Q: What chemical problem does this site pose?

A: The target, an OB-fold nucleic acid binding domain protein from an unclassified Methanothrix, mixes acidic side chains with greasy patches across its strands and loops. A nanobody has to cover nonpolar surface without stranding charges away from water. All structures and outcomes here are computed, with no experimental confirmation.

Q: The target sequence is: MRNIGYEGKMVVIEGIIETECPSGCWFIVNDDTGSIYVDILPSNFVIPQKRGEDAKVYGEVVIKDGDPMIIGKMVKISGEIYQ

The starting nanobody is: QVQLQESGGGLVQPGGSLRLSCAASGSIFSNNYMGWYRQTPGNQRELVATIISFGGTDYADSLKGRFTISRENAENTVYLQMNSLKPEDTAIYYCKYSPLTLVRSGGNYWGQGTQVTVSS

Predicted structure:
């Protein structure tokens, strides 16, 4: 399966936190164009429960089982930074 | 393009149960997010439960323990088991589908809704 040319790149994405794991270790960022999965467990931090709030995510694109996802390195929500 | 077909709504007495189903068809991405939202007149649509294709789930805090979301990936179908129903659960329940991609054309898809009414 061919990646889309973004694998390994650092990106910034923005959207609404649609869904998040109960302990804050992963979440879905959604906007009008779609959704992306963000995993922050590998970066050894979590976010609080912030479903419905705007988030800016800085992270690395990885391909897992042929599907893109983001390893989140920093998450900004309502002026607060988690890293 | 994706079409969503909801079923399973209806009228039920307080304390009763319903099971909602939503089948997605069309150009389905294997890695996706599906969920249930509900809306009452005059209010914003609110999250009920969500599930991603590899199993992670999320629930509205007030509904945890009474509602269970599950899915059958081979059928691209999501289910919502609603137990111990109360009058305040009365709403139109909508199914949502969104592929998990980096491409901007993935989109967000909604069903037409199924009415759930809980009354004595």
């Amino acid at each position: 399966m061919r990646n889309i040319g973004y694998e390994g790149k650092m990106v910034v994405i923005e959207g609404i936190i649609e869904t998040e794991c109960p302990s804050g270790c992963w979440f879905i960022v959604n906007d009008d164009t779609g959704s992306i999965y963000v995993d922050i467990l590998p970066s050894n931090f979590v976010i609080p429960q912030k479903r419905g709030e705007d988030a800016k995510v800085y992270g690395e694109v990885v391909i897992k089982d042929g599907d893109p996802m983001i390893i989140g390195k920093m998450v900004k929500i309502s002026g607060e930074i988690y890293q | 393009q994706v079409q969503l077909q909801e079923s399973g709504g209806g009228l039920v007495q307080p304390g009763g149960s319903l099971r909602l189903s939503c089948a997605a068809s069309g150009s389905i991405f294997s890695n996706n997010y599906m969920g249930w939202y509900r809306q009452t007149p005059g209010n914003q649509r609110e999250l009920v439960a969500t599930i991603i294709s590899f199993g992670g789930t999320d629930y509205a805090d007030s509904l945890k323990g009474r509602f269970t979301i599950s899915r059958e990936n081979a059928e691209n179908t999501v289910y919502l088991q609603m137990n111990s129903l109360k009058p305040e659960d009365t709403a139109i329940y909508y199914c949502k589908y969104s592929p998990l991609t980096l491409v901007r054309s993935g989109g967000n898809y909604w069903g037409q809704g199924t009415q759930v009414t809980v009354s004595s």

Numbering runs sequentially along each chain, with no antibody scheme, and every change is to the binder. Is N31D+I52K+K96R+L102D predicted to gain or lose affinity against this start?

A: It loses a great deal, with no reliable pose. L102 in CDR3 starts against target Y6, I36, V61, P68 and I70, and I52 in CDR2 against target W26, I28 and Y37. Charges probably suit neither greasy patch. D31 in CDR1 may also repel target D67, while R96 alters the salt-bridge partner of target E18.

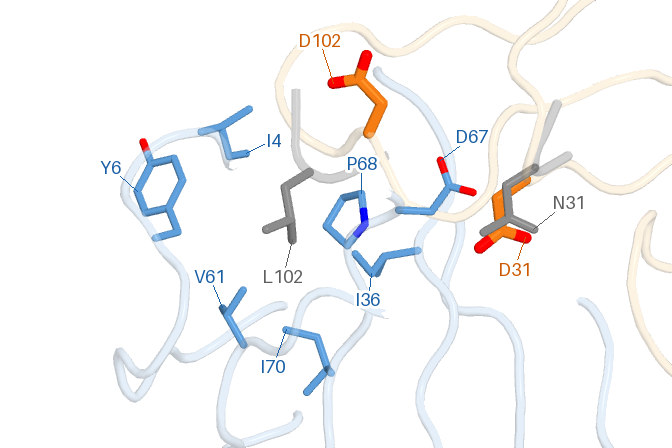
L102D and N31D laid onto the starting pose, with old side chains gray, new ones orange and target residues, including I36, D67 and P68, blue. Throughout, dashed lines are the polar contacts of just the one model drawn; only those that persist from model to model count as bonds in the text.

Q: How do the predictions categorise D58A+T101V?

A: Affinity-reducing, and the pose is uncertain. Alanine gives up the CDR2 aspartate's salt bridge to target R51 and hydrogen bond to the target E20 backbone. T101 in CDR3 binds target S35 through its backbone, which valine could also do. Neither change is isolated.

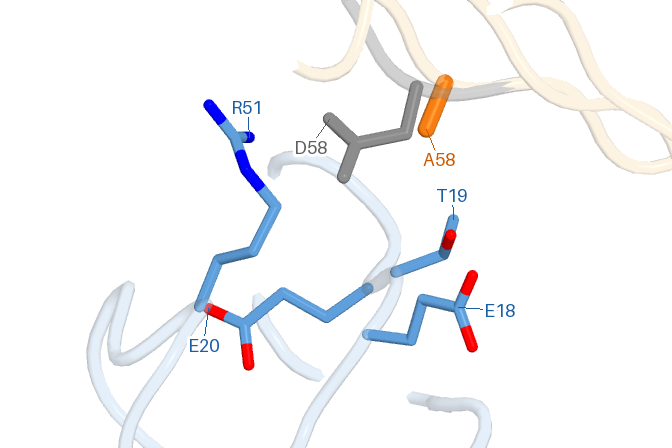
D58A with target T19, E20 and R51.

Q: Claim: T50V+P99L+S105R+G107N is predicted to beat the running best. Agree?

A: Disagree; it binds worse in the model and finds no dependable pose. V50 lacks the hydroxyl that bonds to target T19, and asparagine may crowd the spot where G107 meets the target T33 backbone. P99 and S105 only graze the target.

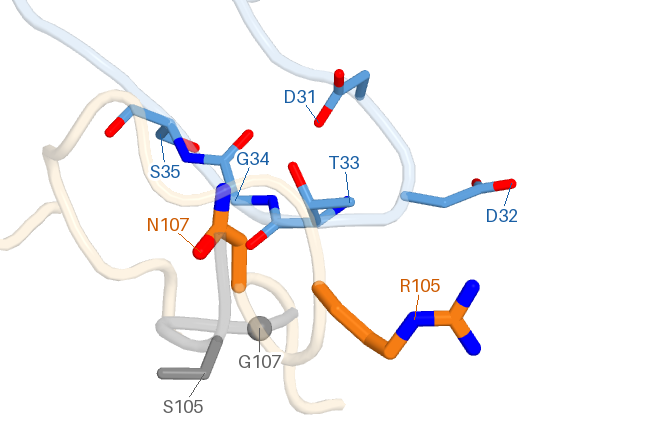
G107N and S105R laid onto the earlier pose, near target D32, T33 and G34.

Q: Does F54G+T101A+N108Q gain or lose predicted affinity?

A: It loses, and its placement is unclear. Glycine removes the CDR2 ring resting on target Y37. Glutamine may be too long for the hydrogen bonds from N108 to target N30 and the D31 backbone, and alanine may favor an extended backbone less than threonine does.

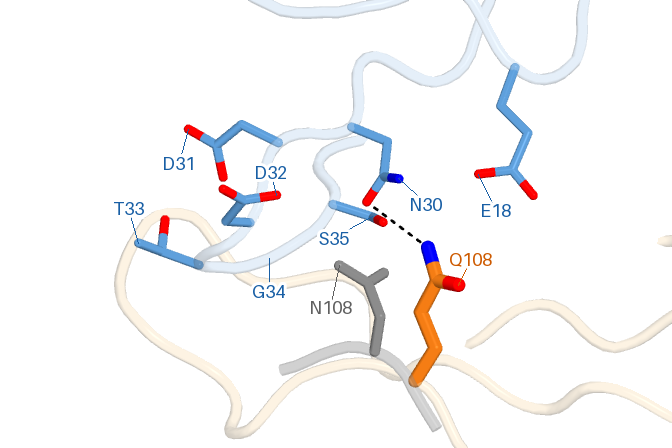
N108Q with target N30, D31 and D32.

Q: What is the predicted category for S30Q+Y33F+V103F+S105N?

A: Affinity-enhancing, so it becomes the running best. Where V103 skims target T33, F103 reaches target R2, N3 and Y6, plausibly burying more surface. F33 in CDR1 stays against target E18 without the tyrosine's hydrogen bond, and binder F54 picks up target K64. Q30 and N105 remain peripheral.

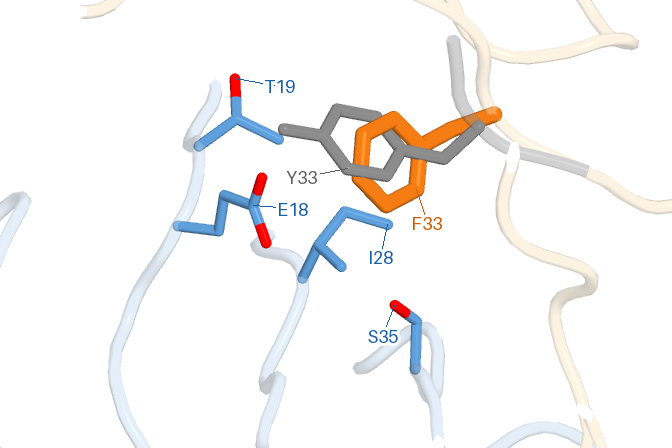
Y33F with target E18, T19 and I28.

Q: Claim: D58A+N105R improves predicted binding. Agree?

A: Agree, and both changes carry forward. The contacts don't explain it: A58 loses its bonds to target T19, E20 and R51, binder Y59 lets go of R51, and R105 merely brushes target T33. D58A also appears in the losing second step, so its effect may depend on context.

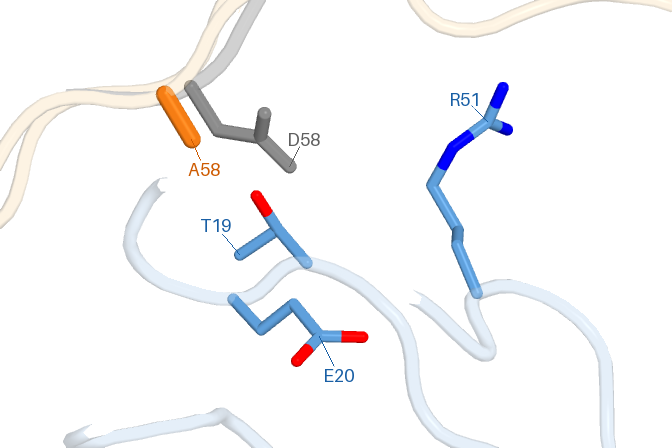
D58A with target T19, E20 and R51.

Q: Is F54H+L102F+F103V expected to gain or lose affinity?

A: It loses heavily. H54 drops the contacts with target Y37 and K64. F102 reaches target Y6 but leaves I70, while V103 keeps Y6 and trades V11 for N3. Lost aromatic packing and extra bulk at 102 are both plausible causes.

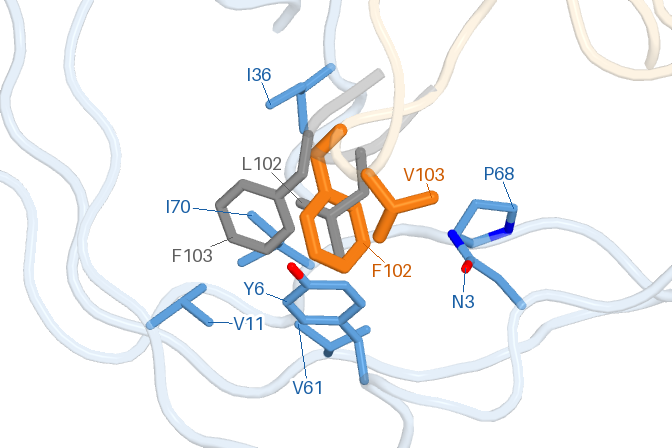
L102F and F103V with target Y6, V11, P68 and I70.

Q: Which predicted category fits I52M+F54E?

A: Strongly affinity-reducing, with no trustworthy pose. Flexible methionine replaces a branched residue seated on target W26, I28 and Y37. Glutamate replaces the ring on target Y37 and K64, and may be repelled by the nearby target D65.

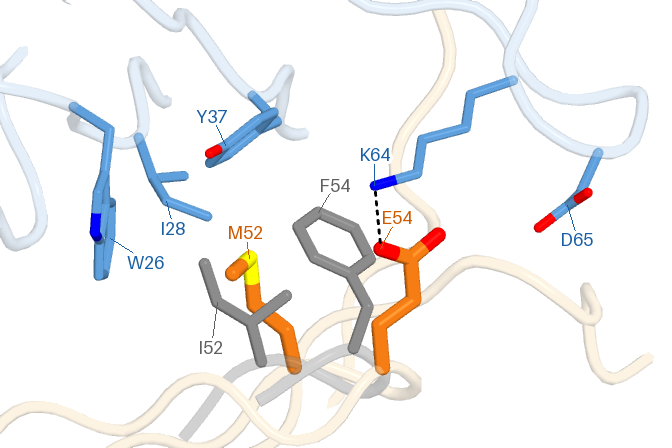
I52M and F54E with target W26, Y37, K64 and D65.

Q: Claim: S98D+N108L is the better binder in the model. Agree?

A: Disagree; it is predicted to bind far worse. L108 cannot replace the asparagine's hydrogen bonds to target N30 and the D31 and D32 backbone, and makes no lasting contact. D98 in CDR3 still bonds to target S35 but adds charge against an acidic surface. New contacts from binder Q30 and R104 apparently don't compensate.

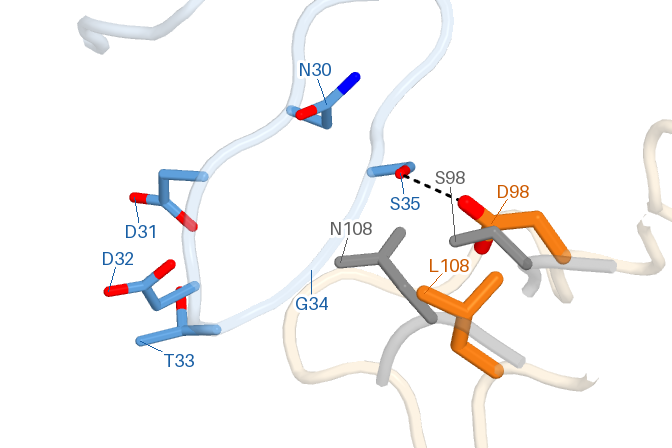
N108L and S98D with target N30, D31, D32 and S35.

Q: For F33T+G107E, is the prediction a gain or a loss?

A: A large loss, and the pose is unresolved. Threonine is probably too small to cover target E18, I28 and S35 as F33 does. Glutamate adds bulk and charge where G107 bonds to the backbone of an acidic target loop.

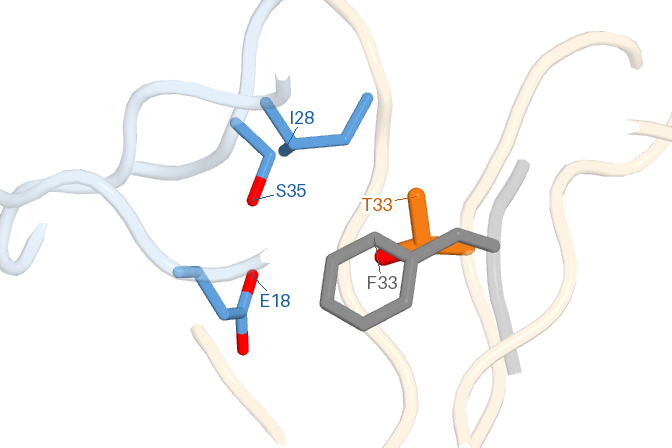
F33T with target E18, I28 and S35.

Q: How is F54W+L100D+F103N+R104H categorised by the model?

A: Sharply affinity-reducing. L100 in CDR3 covers target I28, S35 and Y37, whereas D100 sits by target P68. W54 moves from target Y37 and K64 to D67, N103 hardly reaches target Y6, and H104 stays marginal. Binder T50 also loses its bond to target T19. The interface seems to slide as its greasy anchors go.

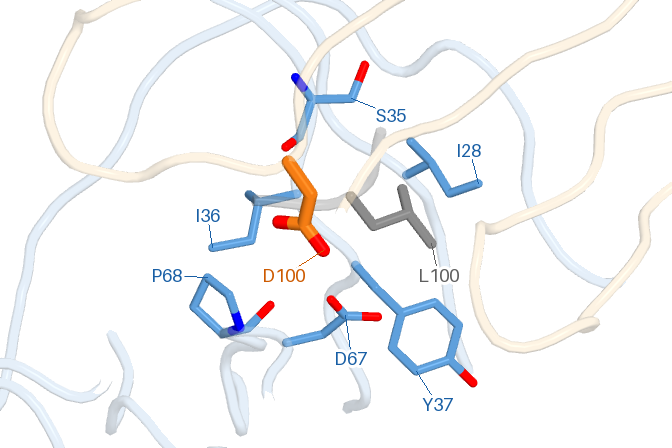
L100D with target I28, S35, Y37 and P68.

Q: Claim: N31L+T101V raises predicted affinity. Agree?

A: Disagree; it lowers it. N31 hydrogen-bonds to target D67 and the K64 backbone, which leucine's side chain cannot do. V101 preserves the backbone bond to target S35, making N31L the likelier cause.

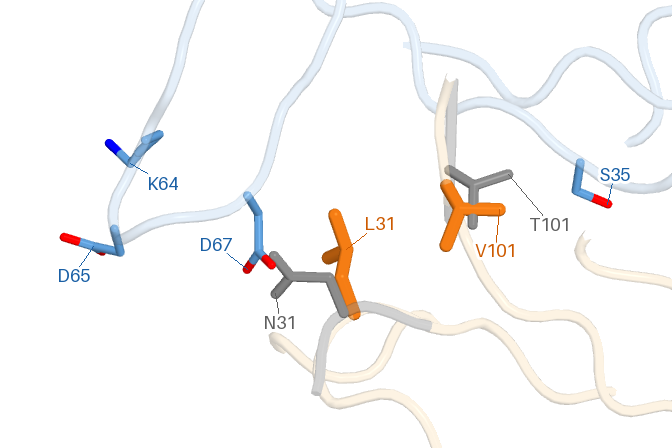
T101V and N31L with target S35, K64 and D67.

Q: Does I52T+F54R+S98A+R105S gain or lose computed affinity?

A: Neither, so the running best stands. R54 forms salt bridges with target D65 and D67 and bonds to the K64 backbone, though close to that lysine's positive charge. This may offset the losses: T52 retains only target W26, A98 cannot bond to target S35, and binder N31 loses its hydrogen bonds. S105 stays at the fringe.

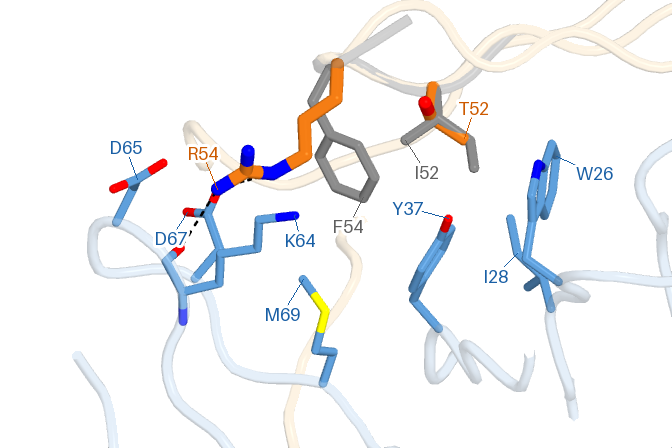
F54R and I52T with target W26, K64, D65 and D67.

Q: Where do the predictions put N31V+S98D+P99R+L100F?

A: Affinity-reducing by a wide margin, without a credible pose. V31 forfeits the amide's hydrogen bonds, D98 adds charge by target S35, R99 may loosen a proline-stiffened CDR3, and F100 may overfill the space over target I28 and Y37. Their effects can't be separated.

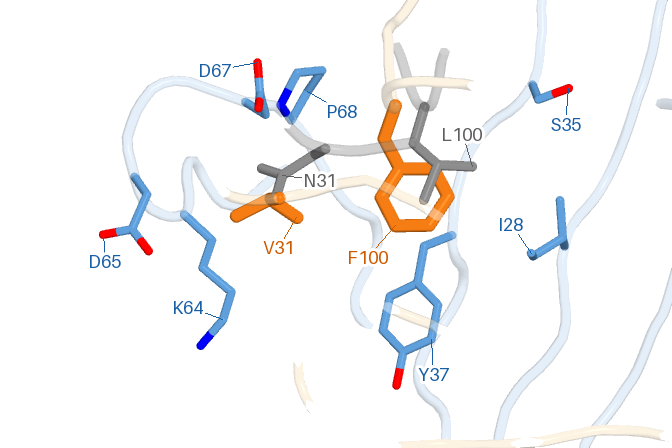
L100F and N31V with target I28, Y37 and D67.

Q: Claim: F33Y+R105S is expected to bind better. Agree?

A: Disagree; it is predicted to bind worse. Y33 regains the hydrogen bond to target E18 and keeps the ring's packing, while S105 grazes target T33 as arginine does. The contacts offer no explanation, but an extra hydrogen bond is no guarantee of improvement.

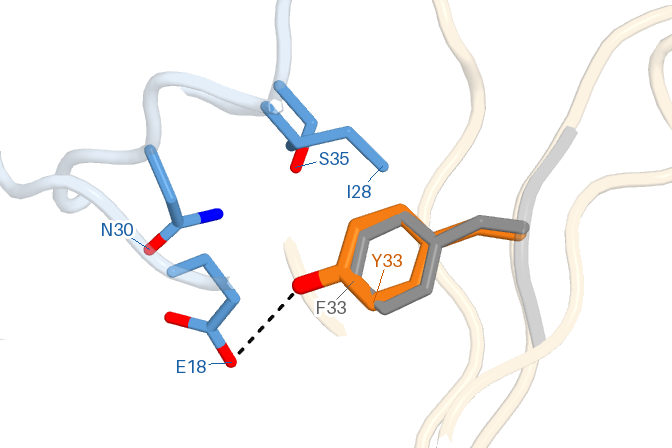
F33Y with target E18, I28 and S35.

Q: Is T101V+L102V+R104G predicted to gain or lose affinity?

A: It gains and becomes the running best. V102 leaves target I36 and V61, keeps P68 and I70, and adds M69. V101 holds the backbone bond to target S35, and G104 sheds a side chain that scarcely engages the target. Binder K96 now also packs against target E18, although binder N31 and F54 release target K64. CDR3 may seat better, but no single change earns the credit, particularly as T101V also appears in losing steps.

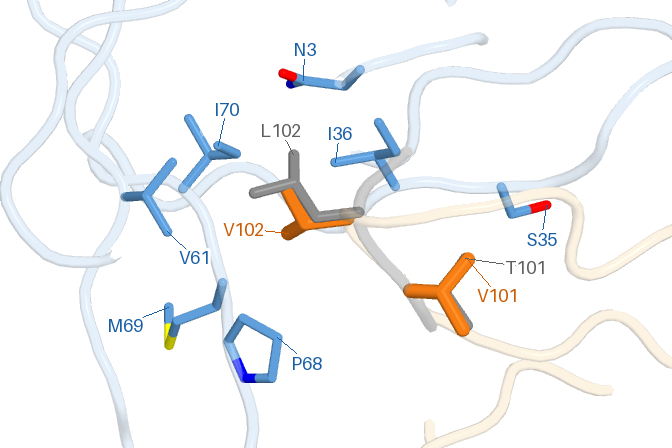
L102V and T101V with target S35, P68, M69 and I70.

Q: Which design is best overall?

A: That last one, carrying S30Q+Y33F+D58A+T101V+L102V+V103F+R104G+S105R. It is predicted to bind far better than the start, with moderate confidence in the interface.

Its sequence is: QVQLQESGGGLVQPGGSLRLSCAASGSIFQNNFMGWYRQTPGNQRELVATIISFGGTAYADSLKGRFTISRENAENTVYLQMNSLKPEDTAIYYCKYSPLVVFGRGGNYWGQGTQVTVSS

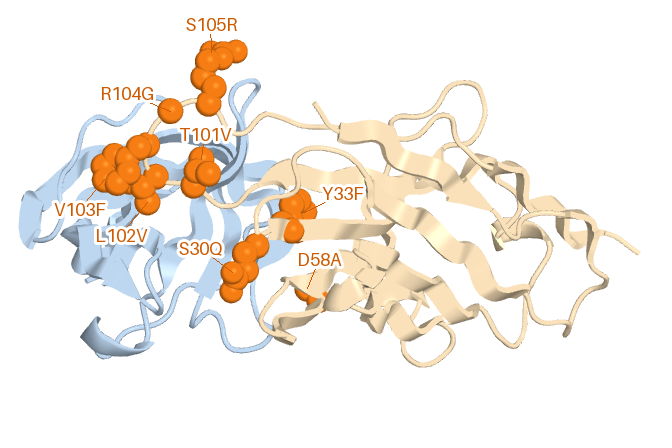
The final complex, with the target pale blue, the binder pale orange and side chains that differ from the start as orange spheres.

Q: What does this target want from a binder?

A: The predictions favor a nonpolar center, though every step combines changes, so individual preferences are inferred. Binder I52, F54 and L100 cover the target's W26, I28 and Y37 patch. A modest aliphatic residue at 102 meets target P68, M69 and I70, an aromatic at 103 meets target Y6, V61 and P68, and phenylalanine at 33 lies against target E18.

Around that center, the favored design keeps polar partners: binder K96 and Y37 for target E18, T50 for target T19, N31 for target D67, S98 for target S35 and N108 for target N30. The backbone of binder 101 pairs with target S35, and the glycines at 106 and 107 with target T33. The salt bridge from binder 58 appears dispensable, and arginine at 54 may be a workable alternative.

The predictions argue against new acidic residues at the interface, especially in the greasy patches, against bulk at 107, and against trading the amides at 31 and 108 for hydrocarbon.